# Fitting a nanobody to 8-oxo-dGTP diphosphatase

The site on 8-oxo-dGTP diphosphatase posed a mixed chemical problem. Its strands and helices placed nonpolar side chains among charged and polar groups, so a binder had to cover greasy surface without stranding polar atoms away from water. All structures and binding changes described here were computed, and none was measured at the bench.

Target sequence: MSARKSNRIGIAVVEYQRQFLIGVRDAHAPLAGFHEFPGGKCEPDESAEQCAVRECLEETGLKVTALQEIRYEEHAYDHADVQLHFWLCQPVETQTVFTDQNLKGFHWIPAKHLLDLRFPEANKSLIELLVNTYASE

Starting nanobody sequence: QVKLQESGGGLVQPGGSLRLSCASSVPILRFTTIGWYRQAPGKQRELVAGIILLRRLEYADSVKGRFTISRDDAKNTVFLQMNSLTTEDTAVYYCNAKAVRGGKDYDYWGQGTQVTVSS

Backbone model:
């Protein structure tokens, strides 16, 4: 038997002033209507850190700096394992955050409101961490 | 290899102050949490103060208002300023840091520094 396929996913948890950059999954994608962070499949020879930054730029137009990996999750599906790497990020240029930027359907959501959103079950413990860390103040 | 080295412990009279330092061999920004635990003789190790996700400060109820955690990122060092000490603060104080790296959770401990509050 050959080795199982392994898909590495880089996810940008973008924070600024206790707000997070959040989108809604496409109506024709799995888990349609669920909220999501920017992210996607790592390219060959790409670290999950680099992937999170690249995917955030591609999906939202926002340049970010990755600060630290804050969560890792591994999920087994049919013939593939999925490895989710969550990287805490912040915008590179902060003077225009919250102005009229086109973020391609992504929006800044206050940490205190994250529990009101529908995230995939795999994200539940991460959302609780973010709310507990950022929602007071 | 990540190493944490505590310093600044010693003997102090009740009502006195001490400042503990925890030097890290790597930048503080690599940790999801970093802070201080203490263990008195015959007791379980307990959280004293921590920094969570580079932002949230957390304190045990018994030390709130008396202890302050802080950091100097340029020196890879976390501090615990301890004021208004009582004999109940006598313990070995440990620096602790947690990280996620390469899909694994890591938990690092220093060797500890003794704080003794005695008249």

Numbering ran sequentially along each chain, not by an antibody scheme. In the starting binder's CDR2 loop, L53 rested on target I70, L129 and T133, and L54 on target Q68. Binder R55 and R56 lay nearby, while V100 in CDR3 met target E69. Each step tested one replacement on the current lead, the best design up to that point.

## The CDR2 leucines

Introduced into the starting binder, L54F was a predicted setback for binding. The leucine had leaned on target Q68, whereas the phenylalanine form could not be placed reliably on the target. A rigid ring may have been too bulky there, although no trustworthy contacts were available to confirm it.

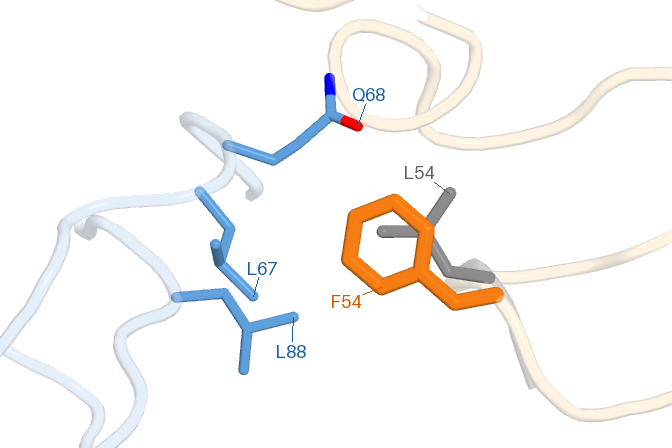
Binder replacement L54F, with the old side chain in gray, the new one in orange, and target L67, Q68 and L88 in blue. These views use one predicted model apiece and draw its polar contacts as dashes; the text goes by what most predictions agree on, which may be fewer bonds.

The expected effect of L53I on affinity was detrimental. Binder L53 had bridged target I70 on a strand and L129 and T133 on a helix, and with isoleucine the binding geometry became uncertain. Isoleucine is the same size but branches closer to the backbone, suggesting that this patch was sensitive to shape.

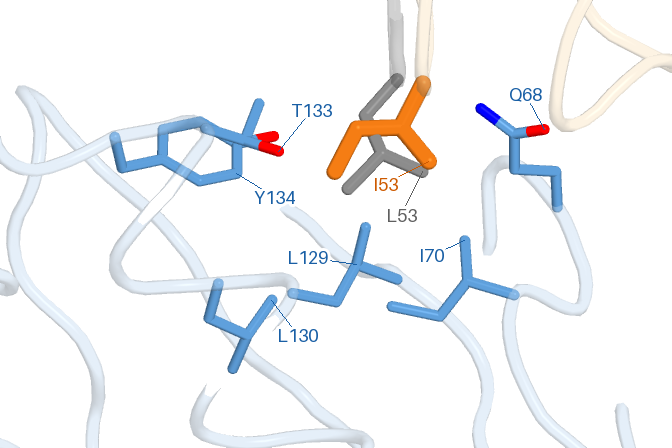
Binder L53I among target I70, L129, L130, T133 and Y134.

## The CDR3 glycines

Against the target, the G102F form was predicted to perform worse than the current lead. The glycine had only grazed target E69 and H85, and its replacement left no dependable arrangement of the complex. Glycine fits tight spaces and unusual backbone angles, and either property could have mattered here.

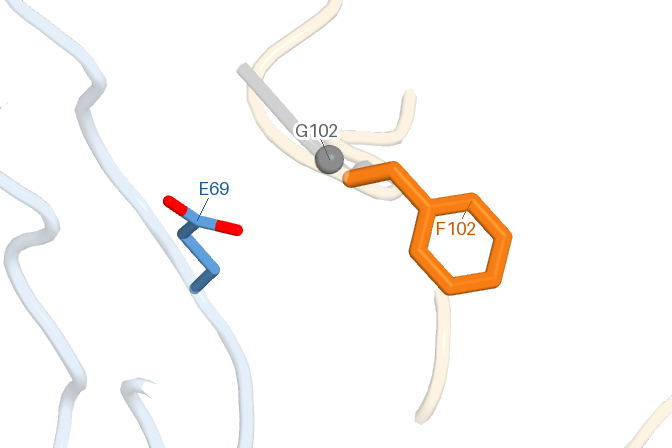
Binder G102F beside target E69.

Next door, G103E was also a setback for modelled binding. Binder G103 had made faint contact with target E69, Y72 and H85, while the glutamate form found no convincing placement. Repulsion from target E69 was one possible cause, and the loss of glycine's freedom another. The starting design remained the current lead.

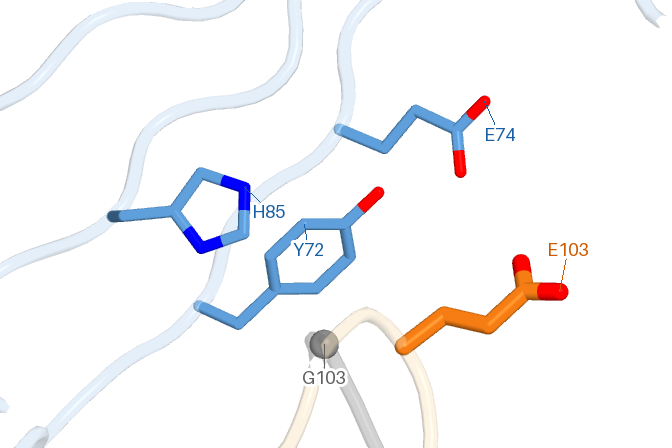
Binder G103E near target Y72, E74 and H85.

## CDR1 and CDR2 around target L67 and Q68

The computed effect of L29I on affinity was beneficial. Leucine had merely brushed target L67 and Q68, but the backbone of I29 formed a hydrogen bond to Q68. Elsewhere, binder R55 gained a salt bridge with target E15, and binder R56 stopped packing against target N132. Because the bond to Q68 came from the main chain, isoleucine probably helped indirectly, by positioning the loop. L29I was carried forward.

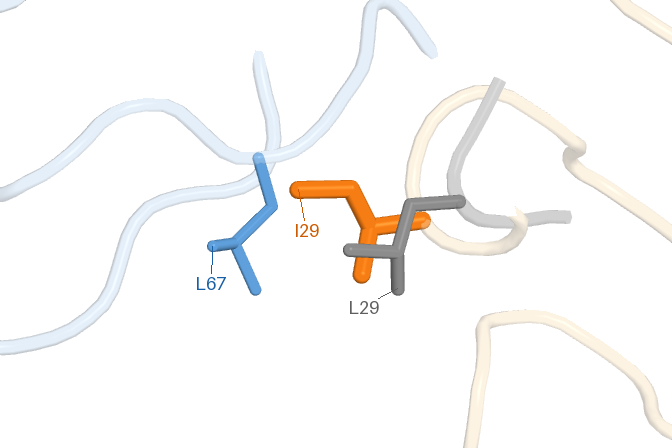
Binder L29I next to target L67.

Tried again on this background, the L54F form was expected to perform far worse than the current lead. Binder L54 now sat only lightly against target L67 and Q68, yet phenylalanine again left the complex poorly defined. Sparse contact apparently did not mean spare room for a ring.

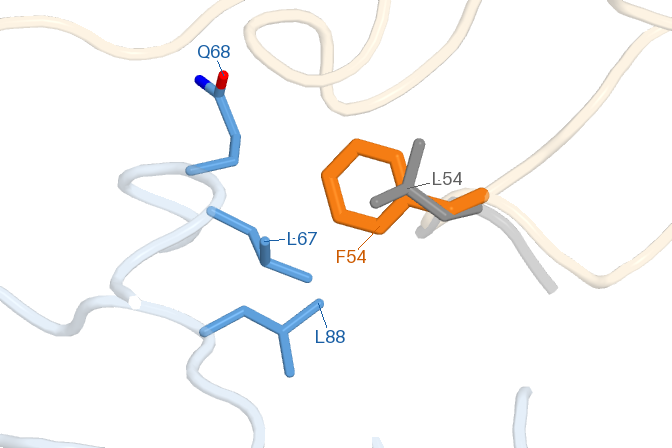
Binder L54F with target L67, Q68 and L88.

Introduced into CDR1, R30L was a large predicted setback. The arginine had scarcely reached target L67 and Q68, and the leucine form had no reliable binding mode, so the contacts did not explain the loss. Removing a long, charged hydrogen-bond donor was a plausible cause.

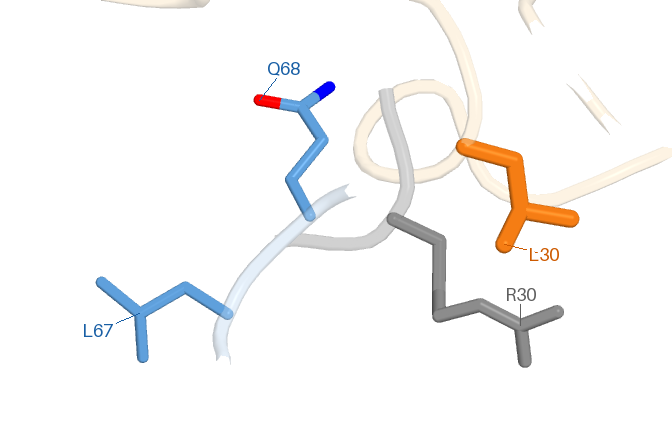
Binder R30L alongside target L67 and Q68.

## CDR3 along the target strand

For V100I, the predicted effect on affinity was strongly beneficial. Valine had rested on target E69 alone, while isoleucine, one carbon larger, extended across E69, I70 and R71. Even charged residues have nonpolar stems, which likely suited the added carbon. Binder R30 also gained a hydrogen bond to the backbone of target L67, and the backbone of binder G103 gained one to target E69, although binder T32 lost its packing against target I70. V100I joined L29I in the current lead.

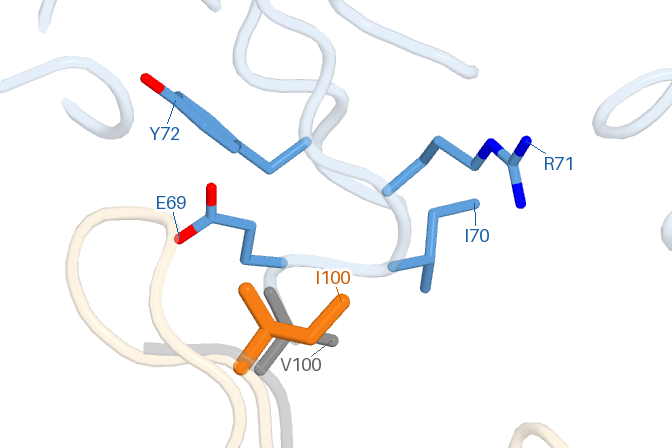
Binder V100I with target E69, I70, R71 and Y72.

The G103W form performed worse than the current lead in the prediction. Tryptophan lay against target Y72 but gave up the backbone hydrogen bond to target E69. Binder R30 also lost its bond to target L67, and binder I100 its contact with target R71. Since both an acid and an aromatic had fared poorly, this position seemed to need glycine's small size or flexibility.

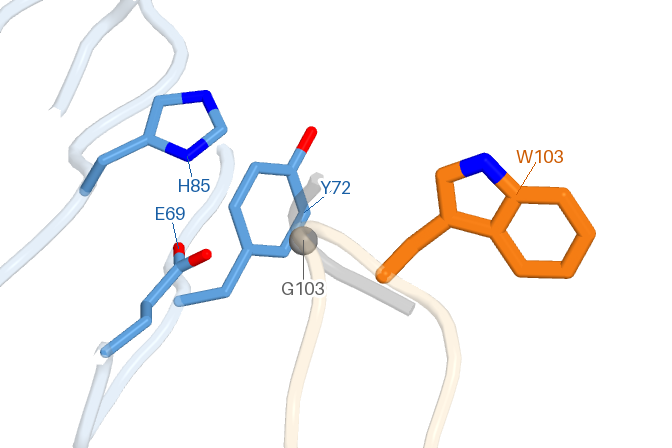
Binder G103W near target E69, Y72 and H85.

## The CDR1 backbone and target Q68

Placed in the current lead, I29T was a severe setback for computed binding. The backbone hydrogen bond from position 29 to target Q68 gave way to glancing contact with L67 and Q68. The damage spread along the loop: binder R30 lost its salt bridge with target E49 and its bond to target L67, and binder F31 lost its backbone bond to Q68. Threonine branches like isoleucine but is smaller and polar, so branching alone appeared insufficient.

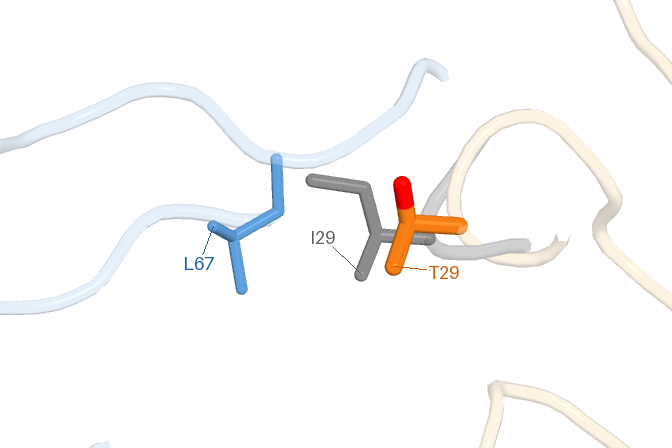
Binder I29T beside target L67.

Essentially no effect on affinity was expected from F31Q. Glutamine kept the backbone hydrogen bond to target Q68, implying that the ring was dispensable. Binder T32 lost its own backbone bond to Q68 but settled against target I70, and binder R30 gained packing against target W87. These changes may have cancelled out, and the current lead kept F31.

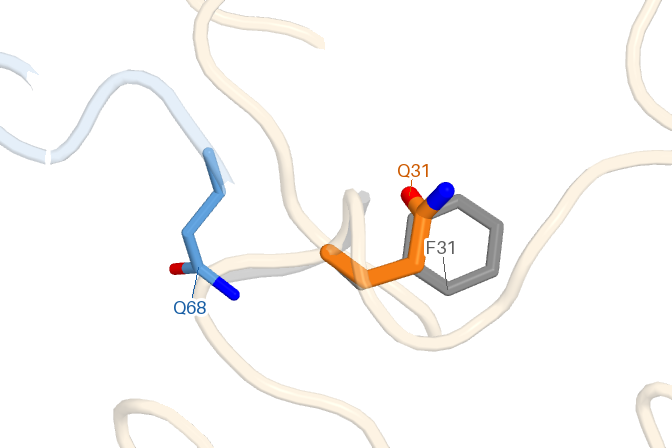
Binder F31Q next to target Q68.

Against the target, the F31N form was predicted to fare far worse than the current lead. Like glutamine, asparagine kept its backbone bond to target Q68 while binder T32 lost its own, but this time no new packing appeared. The shorter amide may have prevented a compensating adjustment, though the contacts hardly accounted for so wide a gap.

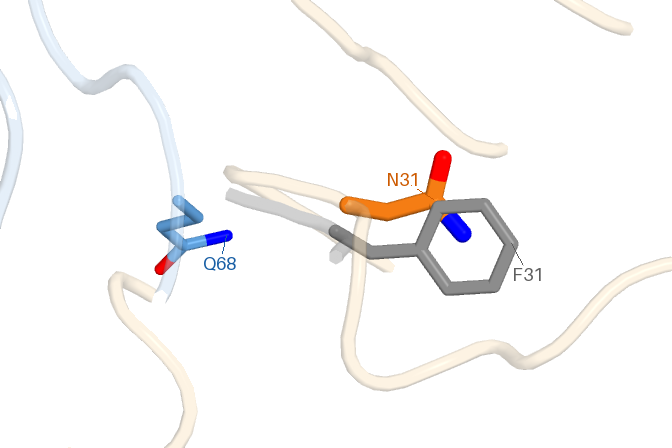
Binder F31N next to target Q68.

Back at position 29, I29K was a major predicted setback. As with threonine, the backbone bond to target Q68 vanished, leaving only slight contact with L67 and Q68. Binder R30 again let go of target E49 and L67, and binder F31 lost its bond to Q68. Taken together, the variants suggested that seating this loop took a side chain both nonpolar and branched near the backbone.

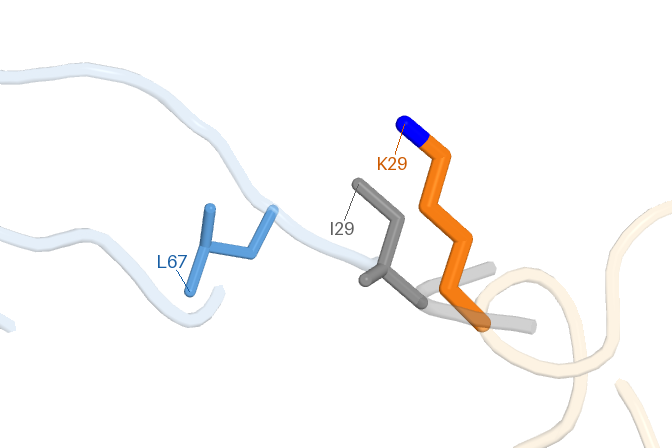
Binder I29K beside target L67.

## CDR2 near target R18

The modelled effect of R55Y on affinity was beneficial. Arginine had formed a salt bridge with target E15 and rested on target T133 and Y134, but it sat close to the like charge of target R18. Tyrosine instead hydrogen-bonded to R18 and packed against R18 and Y134. Binder L54 also closed onto target L67, and binder R56 gained a hydrogen bond to target S136. Relief of repulsion, together with these new contacts, probably outweighed the lost salt bridge. R55Y was kept.

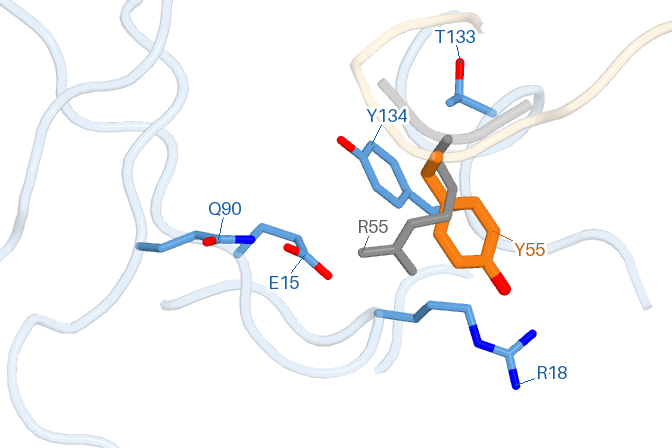
Binder R55Y among target E15, R18, T133 and Y134.

## CDR1 facing target Q68 to I70

The T32W form was computed to perform far worse than the current lead. Threonine's backbone had hydrogen-bonded to target Q68, whereas tryptophan only skimmed Q68, E69 and I70. Binder L54 gained packing against Q68, but binder Y55 lost its bond to target R18. The large ring may have shifted the binder enough to disturb both loops.

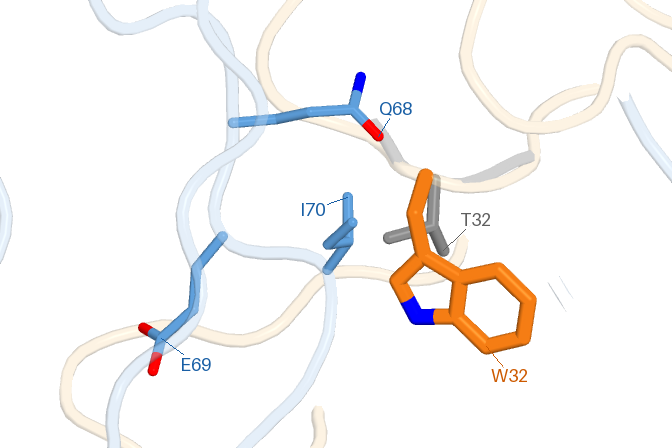
Binder T32W with target Q68, E69 and I70.

## The whole interface

The best design overall was L29I+R55Y+V100I. It was predicted to bind far better than the starting nanobody, and its interface was modelled with confidence.

Final sequence: QVKLQESGGGLVQPGGSLRLSCASSVPIIRFTTIGWYRQAPGKQRELVAGIILLYRLEYADSVKGRFTISRDDAKNTVFLQMNSLTTEDTAVYYCNAKAIRGGKDYDYWGQGTQVTVSS

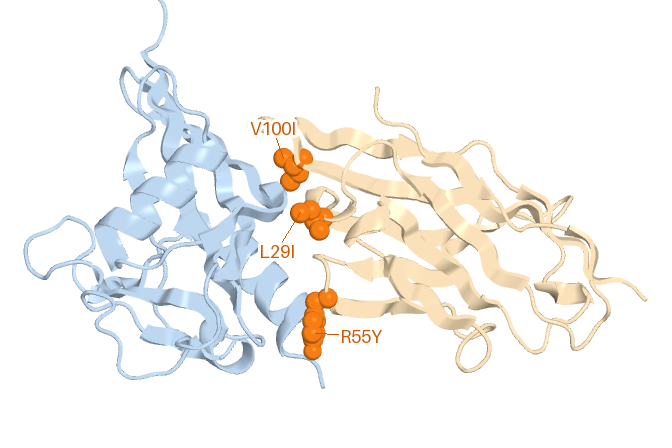
The final complex, with the target in pale blue, the binder in pale orange, and the side chains of L29I+R55Y+V100I as orange spheres.

The predictions favored a binder that met the target's strand with its own backbone: I29, F31 and T32 bonded to target Q68, and G102 and G103 to target E69. Among the residues tried, this worked best with isoleucine at binder position 29, phenylalanine or glutamine at 31, compact threonine at 32, and glycine at 102 and 103. Binder R30 added a positive charge for target E49 and a donor for the backbone of target L67.

Around those bonds, the predictions favored closely fitted aliphatic side chains: binder L53 on target I70, L129, T133 and Y134, binder L54 on target L67, and binder I100 across target E69 to R71. Beside target R18 they preferred a neutral, hydrogen-bonding aromatic at binder position 55. Binder R56, never varied, bonded to target N132 and S136.

The binder changes to avoid, by the same predictions, were bulky rings at 32, 54, 102 or 103, an acid at 103, polar or charged side chains at 29, leucine at 30, asparagine at 31, and isoleucine at 53.